A phenylalanine on one helix of the target, a nuclear transport factor 2 family protein from Rhodanobacteraceae, marks a nonpolar patch in a site otherwise rich in lysines and polar side chains. Its partner here is a helical minibinder of 68 residues. Nothing is measured in a laboratory: the structures are predicted, and each effect is judged from the computed interface.

Target sequence: MQHRWLGFSFSLLLLPFCASAQSVSPSTDQVAQDTVDVEHLMAAYHQAVEAHDGARLSALFIPQGSAWLNVLSDAAYAHLRAVKPGVQKVKVGSYQDFVKFVSQSKSHIDPEHGHVSVQGDGTVATVYFDYVFNIDGKPTNKGFETWQLIKGEDGWRIAAITYSSNPVNR

Starting binder, the first lead: MTPEERRKLERQAAELLELMESYMKAEGILGTATDDEIISLAFTLAMRFSMTEDVAREAIRRFKEAQK

Modelled complex:
């Protein structure tokens, strides 16, 4: 004589609460203000470069050092690696090297920026654009560039620049 | 410019010239590169390798001289 127990109590805990993940979306006014602030920063960058003003240019970067990364395309990397086996696809550089290049140049330097896209929340921002680097009115290199920006106590500064750099072809 | 600075310039210009020639050979344009292509490649590589404008201009000068 054997009794079988055939019963499970289901405690189905129906949680009527949707956990609302709080979405952080910048307001339309905040996006517009960040765009204006970024335009001012980019204009200051451009003006400092054209003036060969290394002090003004350097001041646009964070004092603790900013990332500066030059990235070869796969094709450019393959070409250069064949000649210079130690070449890195990603060059970890410094904005100070660029400041030195600008300061020592006797040419008209025009970093032309196009199709600027800005996203930010008033505290941090990312900028994406295409560029052509002109020297004495001639395009020398082109690519795509990103800036990571932070808003410090004294205003917006550049925390990182990453870019591809390509010769201008026919 | 000091003699030491000139030696560095000439060393870097020779290195840059070699890179330019190899890159253009791989692209198939070594014998047909235009002035604009020569200038563009020289500055792109010079800036990549933290070389000065003077180095880029010296490498361009040597490249054009070798085409004669």
């Amino acid at each position: 004589m054997q009794h079988r127990w055939l019963g499970f109590s289901f405690s189905l805990l129906l949680l009527p609460f949707c956990a609302s993940a709080q979405s952080v979306s910048p307001s339309t006014d905040q996006v517009a203000q960040d765009t204006v602030d970024v335009e001012h920063l980019m204009a200051a960058y451009h003006q400092a470069v054209e003036a060969h003003d290394g002090a003004r240019l350097s001041a646009l970067f964070i004092p603790q050092g900013s990332a500066w990364l030059n990235v070869l395309s796969d094709a450019a990397y393959a070409h250069l690696r064949a000649v210079k086996p130690g070449v890195q696809k990603v060059k970890v550089g410094s904005y100070q090297d660029f400041v030195k290049f600008v300061s020592q140049s006797k040419s008209h330097i025009d970093p032309e920026h196009g199709h600027v896209s800005v996203q930010g929340d008033g505290t941090v921002a990312t900028v994406y654009f295409d560029y052509v680097f002109n020297i004495d009115g001639k395009p020398t290199n082109k690519g795509f560039e990103t800036w990571q920006l932070i808003k410090g106590e004294d205003g917006w500064r550049i925390a990182a620049i990453t870019y591809s750099s390509n010769p201008v072809n026919r | 410019m000091t003699p030491e600075e000139r030696r560095k310039l000439e060393r870097q210009a020779a290195e840059l010239l070699e890179l330019m020639e190899s890159y253009m050979k791989a692209e198939g344009i070594l014998g047909t590169a235009t002035d604009d292509e020569i200038i563009s490649l020289a500055f792109t590589l010079a800036m990549r390798f933290s070389m000065t404008e003077d180095v880029a201009r010296e490498a361009i000068r040597r490249f054009k001289e070798a085409q004669k």

## Step 1: R48M+E53G

Binder R48, on helix 2, hydrogen-bonds to target N70, Q88 and K91 and lies against L72. Binder E53, on helix 3, rests on that phenylalanine, target F101, and hydrogen-bonds to S105 and S107. The variant ranks far worse and cannot be placed reliably on the target. Neither methionine nor glycine can supply these side-chain bonds, a plausible cause.

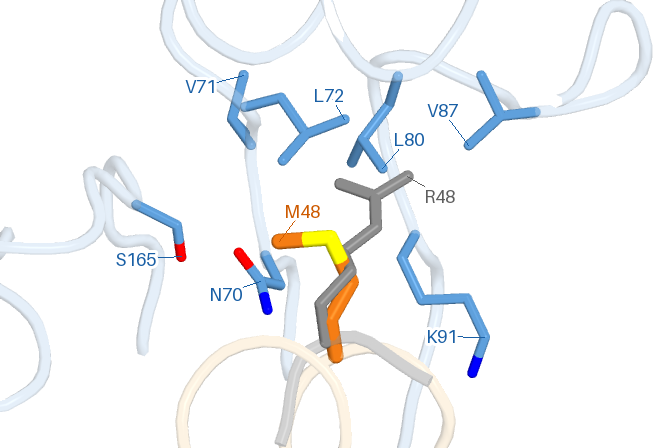
R48M near target N70, L72 and K91, with the old side chain gray, the new one orange and target residues blue. The close-ups each come from a single predicted structure, whose polar contacts are dashed; the description keeps to bonds found in a majority of the models.

## Step 2: T34W+E53S

The binder's loop residue T34 only grazes target R170, while E53 reaches target F101 and both serines. Predicted binding is greatly reduced, with no dependable model of the complex. Serine may be too short at 53, although the bulky tryptophan could also be responsible.

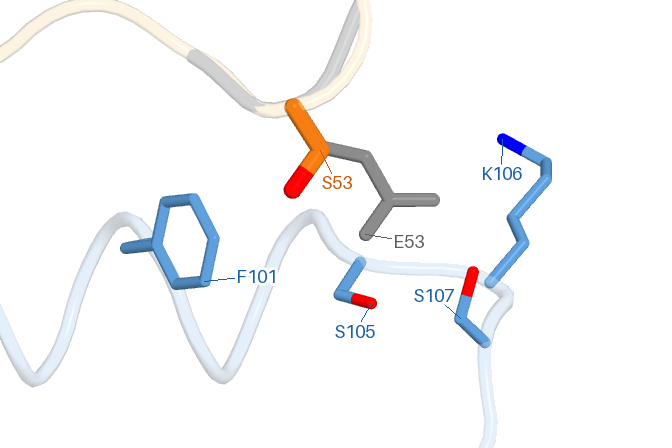
E53S laid onto the earlier pose, beside target F101, S105 and S107.

## Step 3: S22T+R48I

Binder S22, on helix 1, touches target V83, and R48 bridges target N70, Q88 and K91. This pair ranks worse. T22 still meets V83, but I48 retains only target L72, and binder M47 loses target F98 and F101. The missing arginine bonds are the likelier explanation.

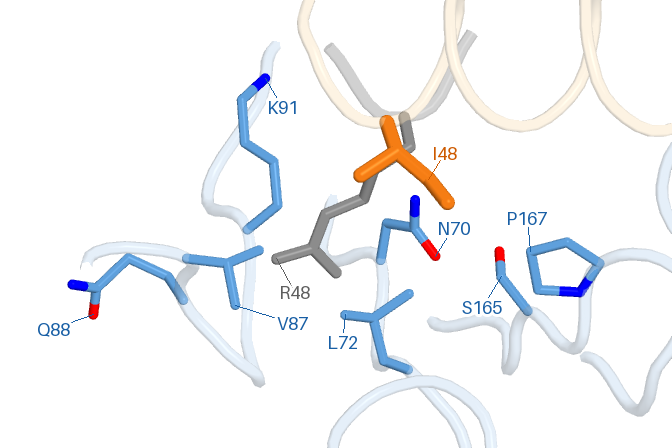
R48I among target N70, L72, Q88 and K91.

## Step 4: R48K+E53I

Lysine preserves the positive charge beside target N70, while isoleucine replaces the carboxylate bonded to target S105 and S107. The result ranks far worse. K48 keeps target L72 and the Q88 backbone but loses N70 and K91; I53 makes only nonpolar contacts, with target F101 and I135. Both positions shed hydrogen bonds, which probably accounts for the drop.

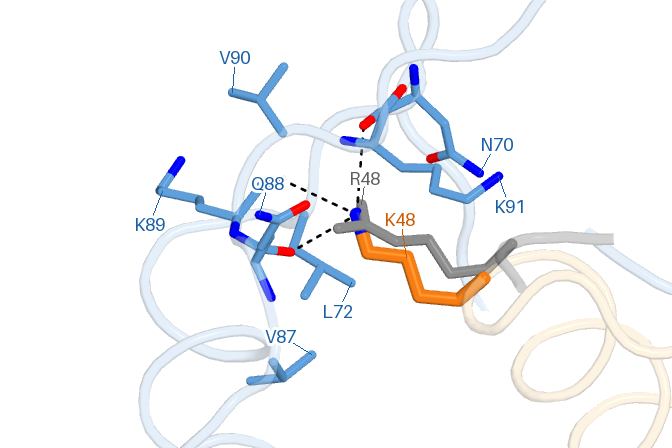
R48K with target N70, L72, Q88 and K91.

## Step 5: R48V+F49I

Two branched side chains replace binder R48, with its bonds around target N70, and F49, which lies against target K84 and V87. Predicted binding is sharply reduced. On the target, V48 reaches only L72 and I49 only K84. Shorter reach may contribute, as may the modest helix propensity of β-branched residues.

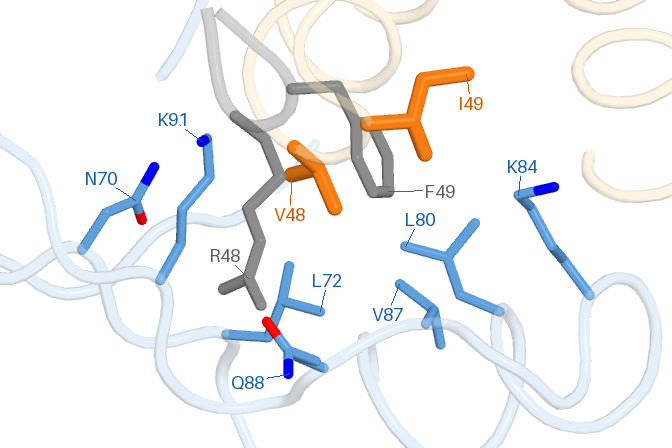
R48V+F49I near target L72, K84 and V87.

## Step 6: Y23Q+R48V

Binder Y23, on helix 1, sits among target A76, H79, L80 and P167; R48 supplies the bonds to target N70, Q88 and K91. Replacing both ranks far worse and leaves the binder's placement uncertain. Removing a broad aromatic contact along with a polar anchor presumably takes away too much of the interface.

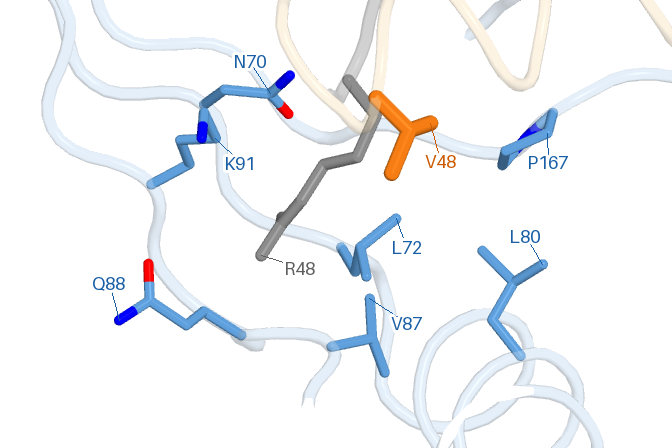
R48V beside target N70, L72 and Q88.

## Step 7: F49W+E53Y

Large aromatics replace binder F49, next to target K84 and V87, and E53, next to target F101 and the serines. Predicted binding is reduced. W49 keeps just V87. Y53 spreads over target F101, Q104, S105 and S107 but bonds only to S107, and binder R48 and R57 lose their bonds to target K91 and S107, respectively. The added surface apparently fails to repay these losses.

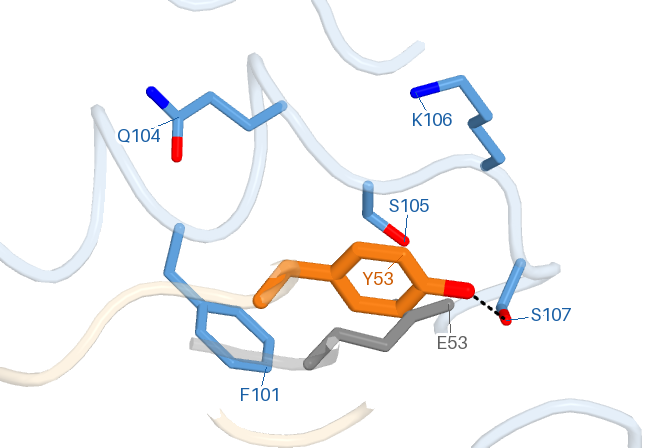
E53Y with target F101, Q104, S105 and S107.

## Step 8: D36I+E53L

Two binder acids become nonpolar: D36, on helix 2, which forms a salt bridge with target K138, and E53, bonded to target S105 and S107. The design ranks worse, so the start remains the current lead. I36 meets target P139, and L53 meets target F101 and I135. Such contacts seem a poor exchange for the polar ones.

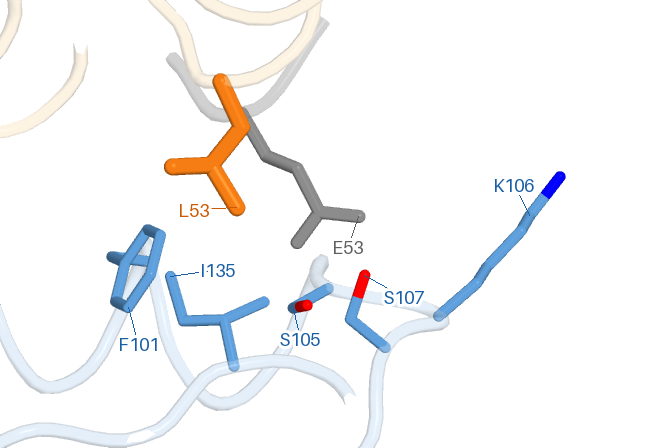
E53L near target F101, S105, S107 and I135.

## Step 9: E27A+S40A

Binder E27, on helix 1, hydrogen-bonds to target H79, and S40, on helix 2, to the backbone of target T140 and V168. With alanine at both, predicted binding is greatly improved, and this becomes the current lead. The alanines still touch H79 and T140. Binder Y23 gains a bond to the target's P167 backbone, while binder I29 and T32 engage target R170. Small, helix-favoring residues may let the binder settle better, though neither replacement can be credited alone.

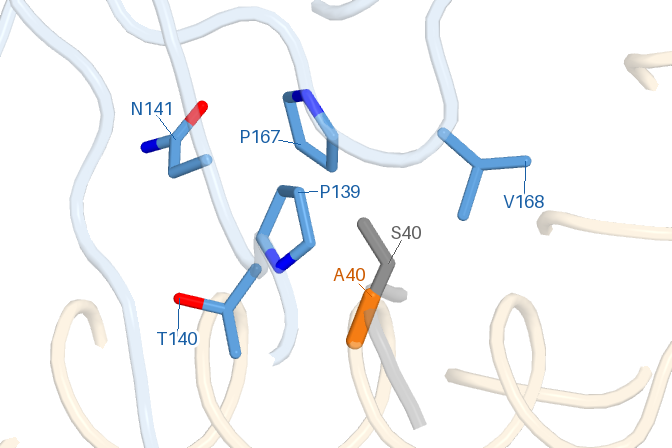
S40A beside target T140, P167 and V168.

## Step 10: L19R+E37I

Binder L19, on helix 1, leans on target K84; E37, on helix 2, touches target V168 and pairs with R170. The variant ranks far worse than the current lead and yields no trustworthy complex. Electrostatics offers a possible reason, since an arginine arrives beside a lysine just as a salt bridge disappears.

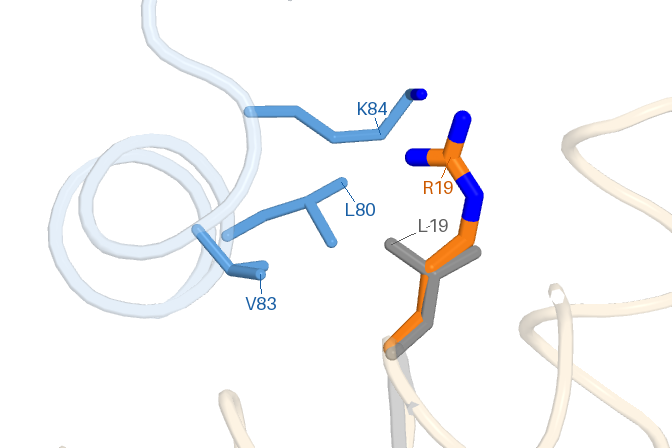
L19R laid onto the earlier pose, near target L80, V83 and K84.

## Step 11: I39F+F49Y

On binder helix 2, I39 has no consistent partner, whereas F49 contacts target L80, K84 and V87. This combination ranks better and is carried forward. F39 now lies against target I135, K138 and T140, and Y49 shifts to target K91. The new packing may outweigh the loss of binder D36's salt bridge and R48's backbone bond to K91, but each replacement's share is unknown.

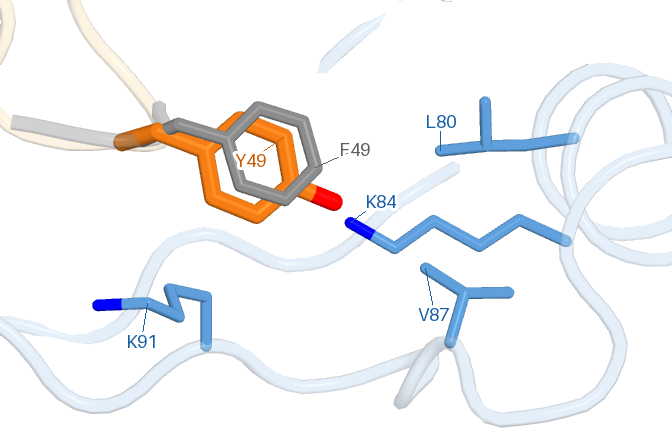
F49Y among target L80, K84, V87 and K91.

## Step 12: L45E+R48Y

In the current lead, L45 on helix 2 makes no persistent target contact, and R48 bonds to target N70 and Q88. Predicted binding is reduced. E45 merely brushes target L80. Y48 contacts target L72 and V87 and bonds to Q88 and K91, but not to N70. That missing bond, or a charge placed near a leucine, could explain the decline.

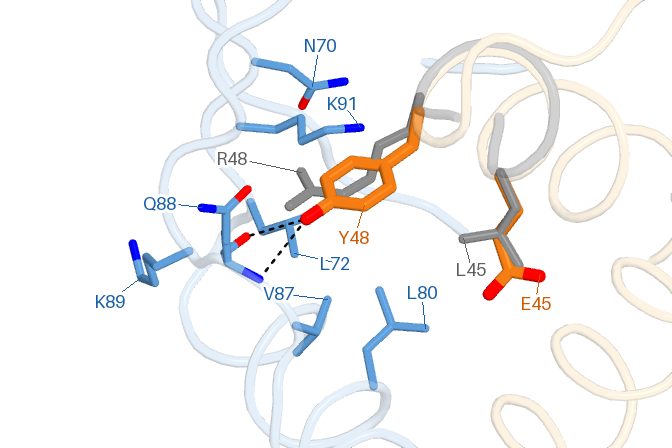
R48Y+L45E with target N70, L72, L80 and Q88.

## Step 13: Y23W+E53N

Binder Y23 touches target H79 and L80 and bonds to the P167 backbone, while E53 holds both target serines. The pair ranks far worse. W23 reaches further, to target L72 and A76, and bonds to H79 instead of P167; N53 keeps target F101 and S105 but loses S107. Particular hydrogen bonds may matter more here than breadth of contact.

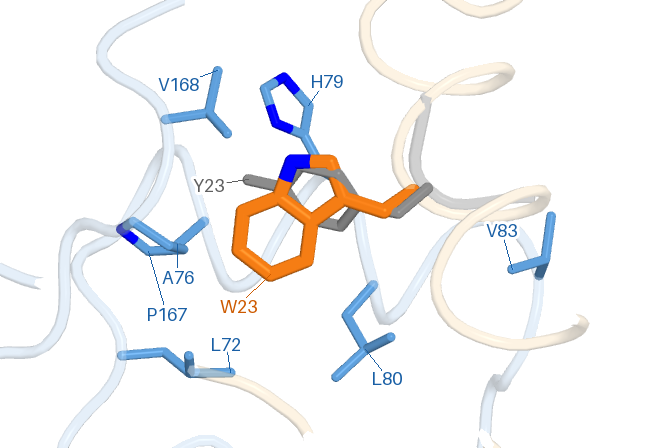
Y23W amid target L72, A76, H79, L80 and P167.

## Step 14: Y23S+E53Q

Serine replaces the binder ring facing target H79, L80 and P167, and an amide replaces the acid at target S105 and S107. Predicted binding is again greatly reduced. S23 scarcely reaches target L80 and V168, whereas Q53 preserves the glutamate's contacts. This points toward the lost ring, without excluding a role for the charge at 53.

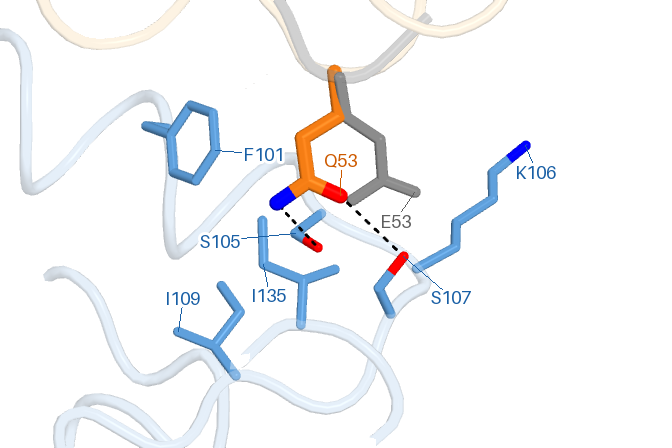
E53Q beside target F101, S105 and S107.

## Step 15: S22G+M24F

On binder helix 1, S22 rests against target V83, and M24 has no regular partner. The variant ranks better and becomes the current lead. G22 only skims target H79 and V83, as F24 does V168, and some contacts disappear, including binder T32's bond to target R170. The contacts do not explain this gain.

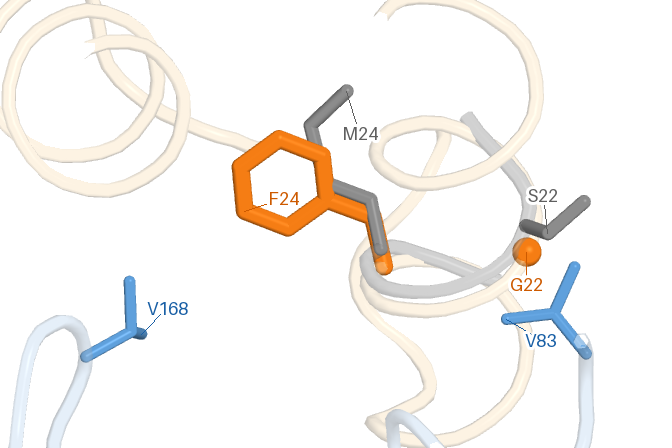
S22G+M24F near target V83 and V168.

## Step 16: D36W+E37F

Binder D36 now has only glancing contact with target K138, while E37 still touches target V168 and pairs with R170. With aromatics at both, the design ranks far worse, and no reliable arrangement emerges. The lost salt bridge is a suspect shared with step 10, though crowding is also possible.

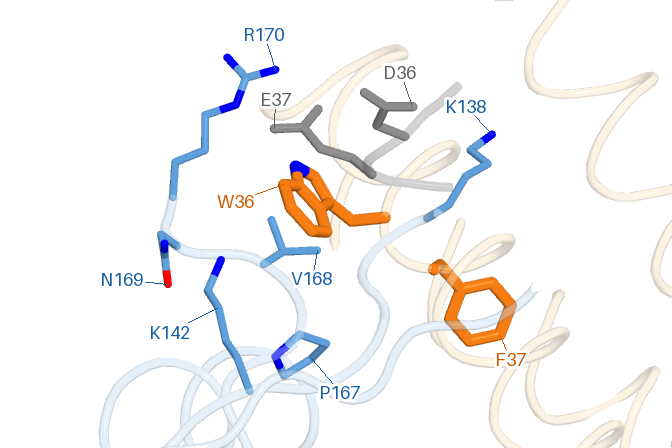
E37F+D36W laid onto the earlier pose, by target K138, V168 and R170.

## Step 17: F24Y+R57K

Binder F24 lightly touches target V168; R57, on helix 3, hydrogen-bonds to target S107 and forms a salt bridge with D136. Predicted binding is greatly reduced. The binder adopts a different pose, in which neither new residue holds a stable target contact. Lysine may be unable to bridge both partners as arginine does, but the added hydroxyl at 24 cannot be ruled out.

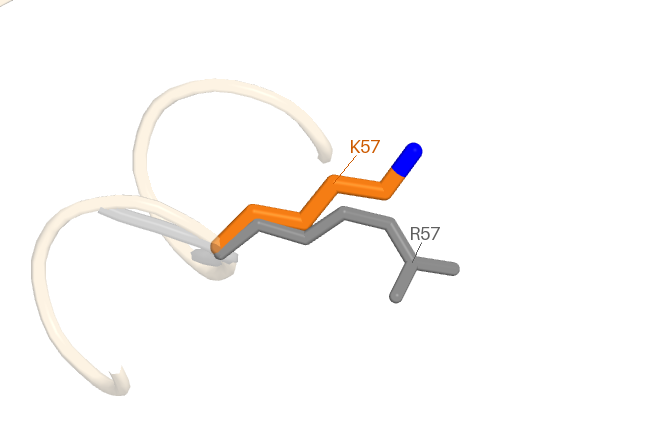
R57K with the old binder laid onto the new pose, where no target residue is near enough to be drawn.

## What the predictions favor

The best design comes from step 15, carries S22G+M24F+E27A+I39F+S40A+F49Y, and ranks far better than the start, with a confidently predicted interface.

Final binder: MTPEERRKLERQAAELLELMEGYFKAAGILGTATDDEIFALAFTLAMRYSMTEDVAREAIRRFKEAQK

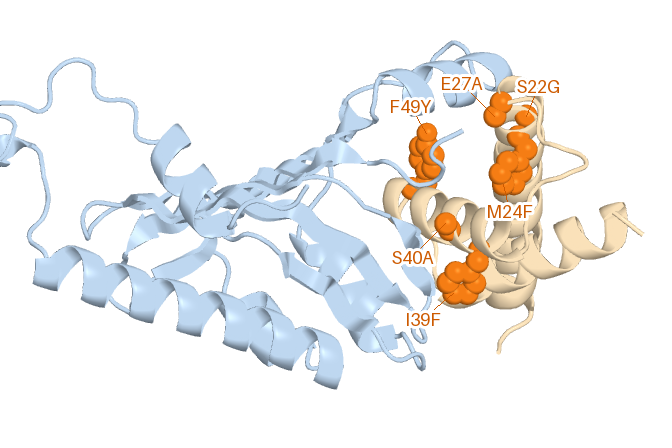
The final complex, with the target pale blue, the binder pale orange and side chains that differ from the start as orange spheres.

The predictions favor a nonpolar face on binder helix 2, where F39, F43 and M47 together cover target F98, F101, F133 and I135, and L41 and L45 meet target P167 and L80. On helix 1, they favor leucine at 19 and tyrosine at 23, both against the target helix bearing L80. Around this packing they favor long, charged binder side chains with specific target partners: E37 with R170, R48 with N70 and the Q88 backbone, E53 with S105 and S107, and R57 with S107 and D136. Binder T44 and S50, never varied, add hydrogen bonds to target N141 and D97.

Because every step changes two residues, the preferences belong to pairs: alanines at 27 and 40, phenylalanine at 39 with tyrosine at 49, and glycine at 22 with phenylalanine at 24. The alanine pair suggests that some hydrogen bonds are dispensable. The predictions nevertheless argue against resizing Y23 or trading the charged anchors for shorter, nonpolar or aromatic residues, since every variant altering binder position 23, 37, 48, 53 or 57 ranks worse, even when the replacement is chemically conservative.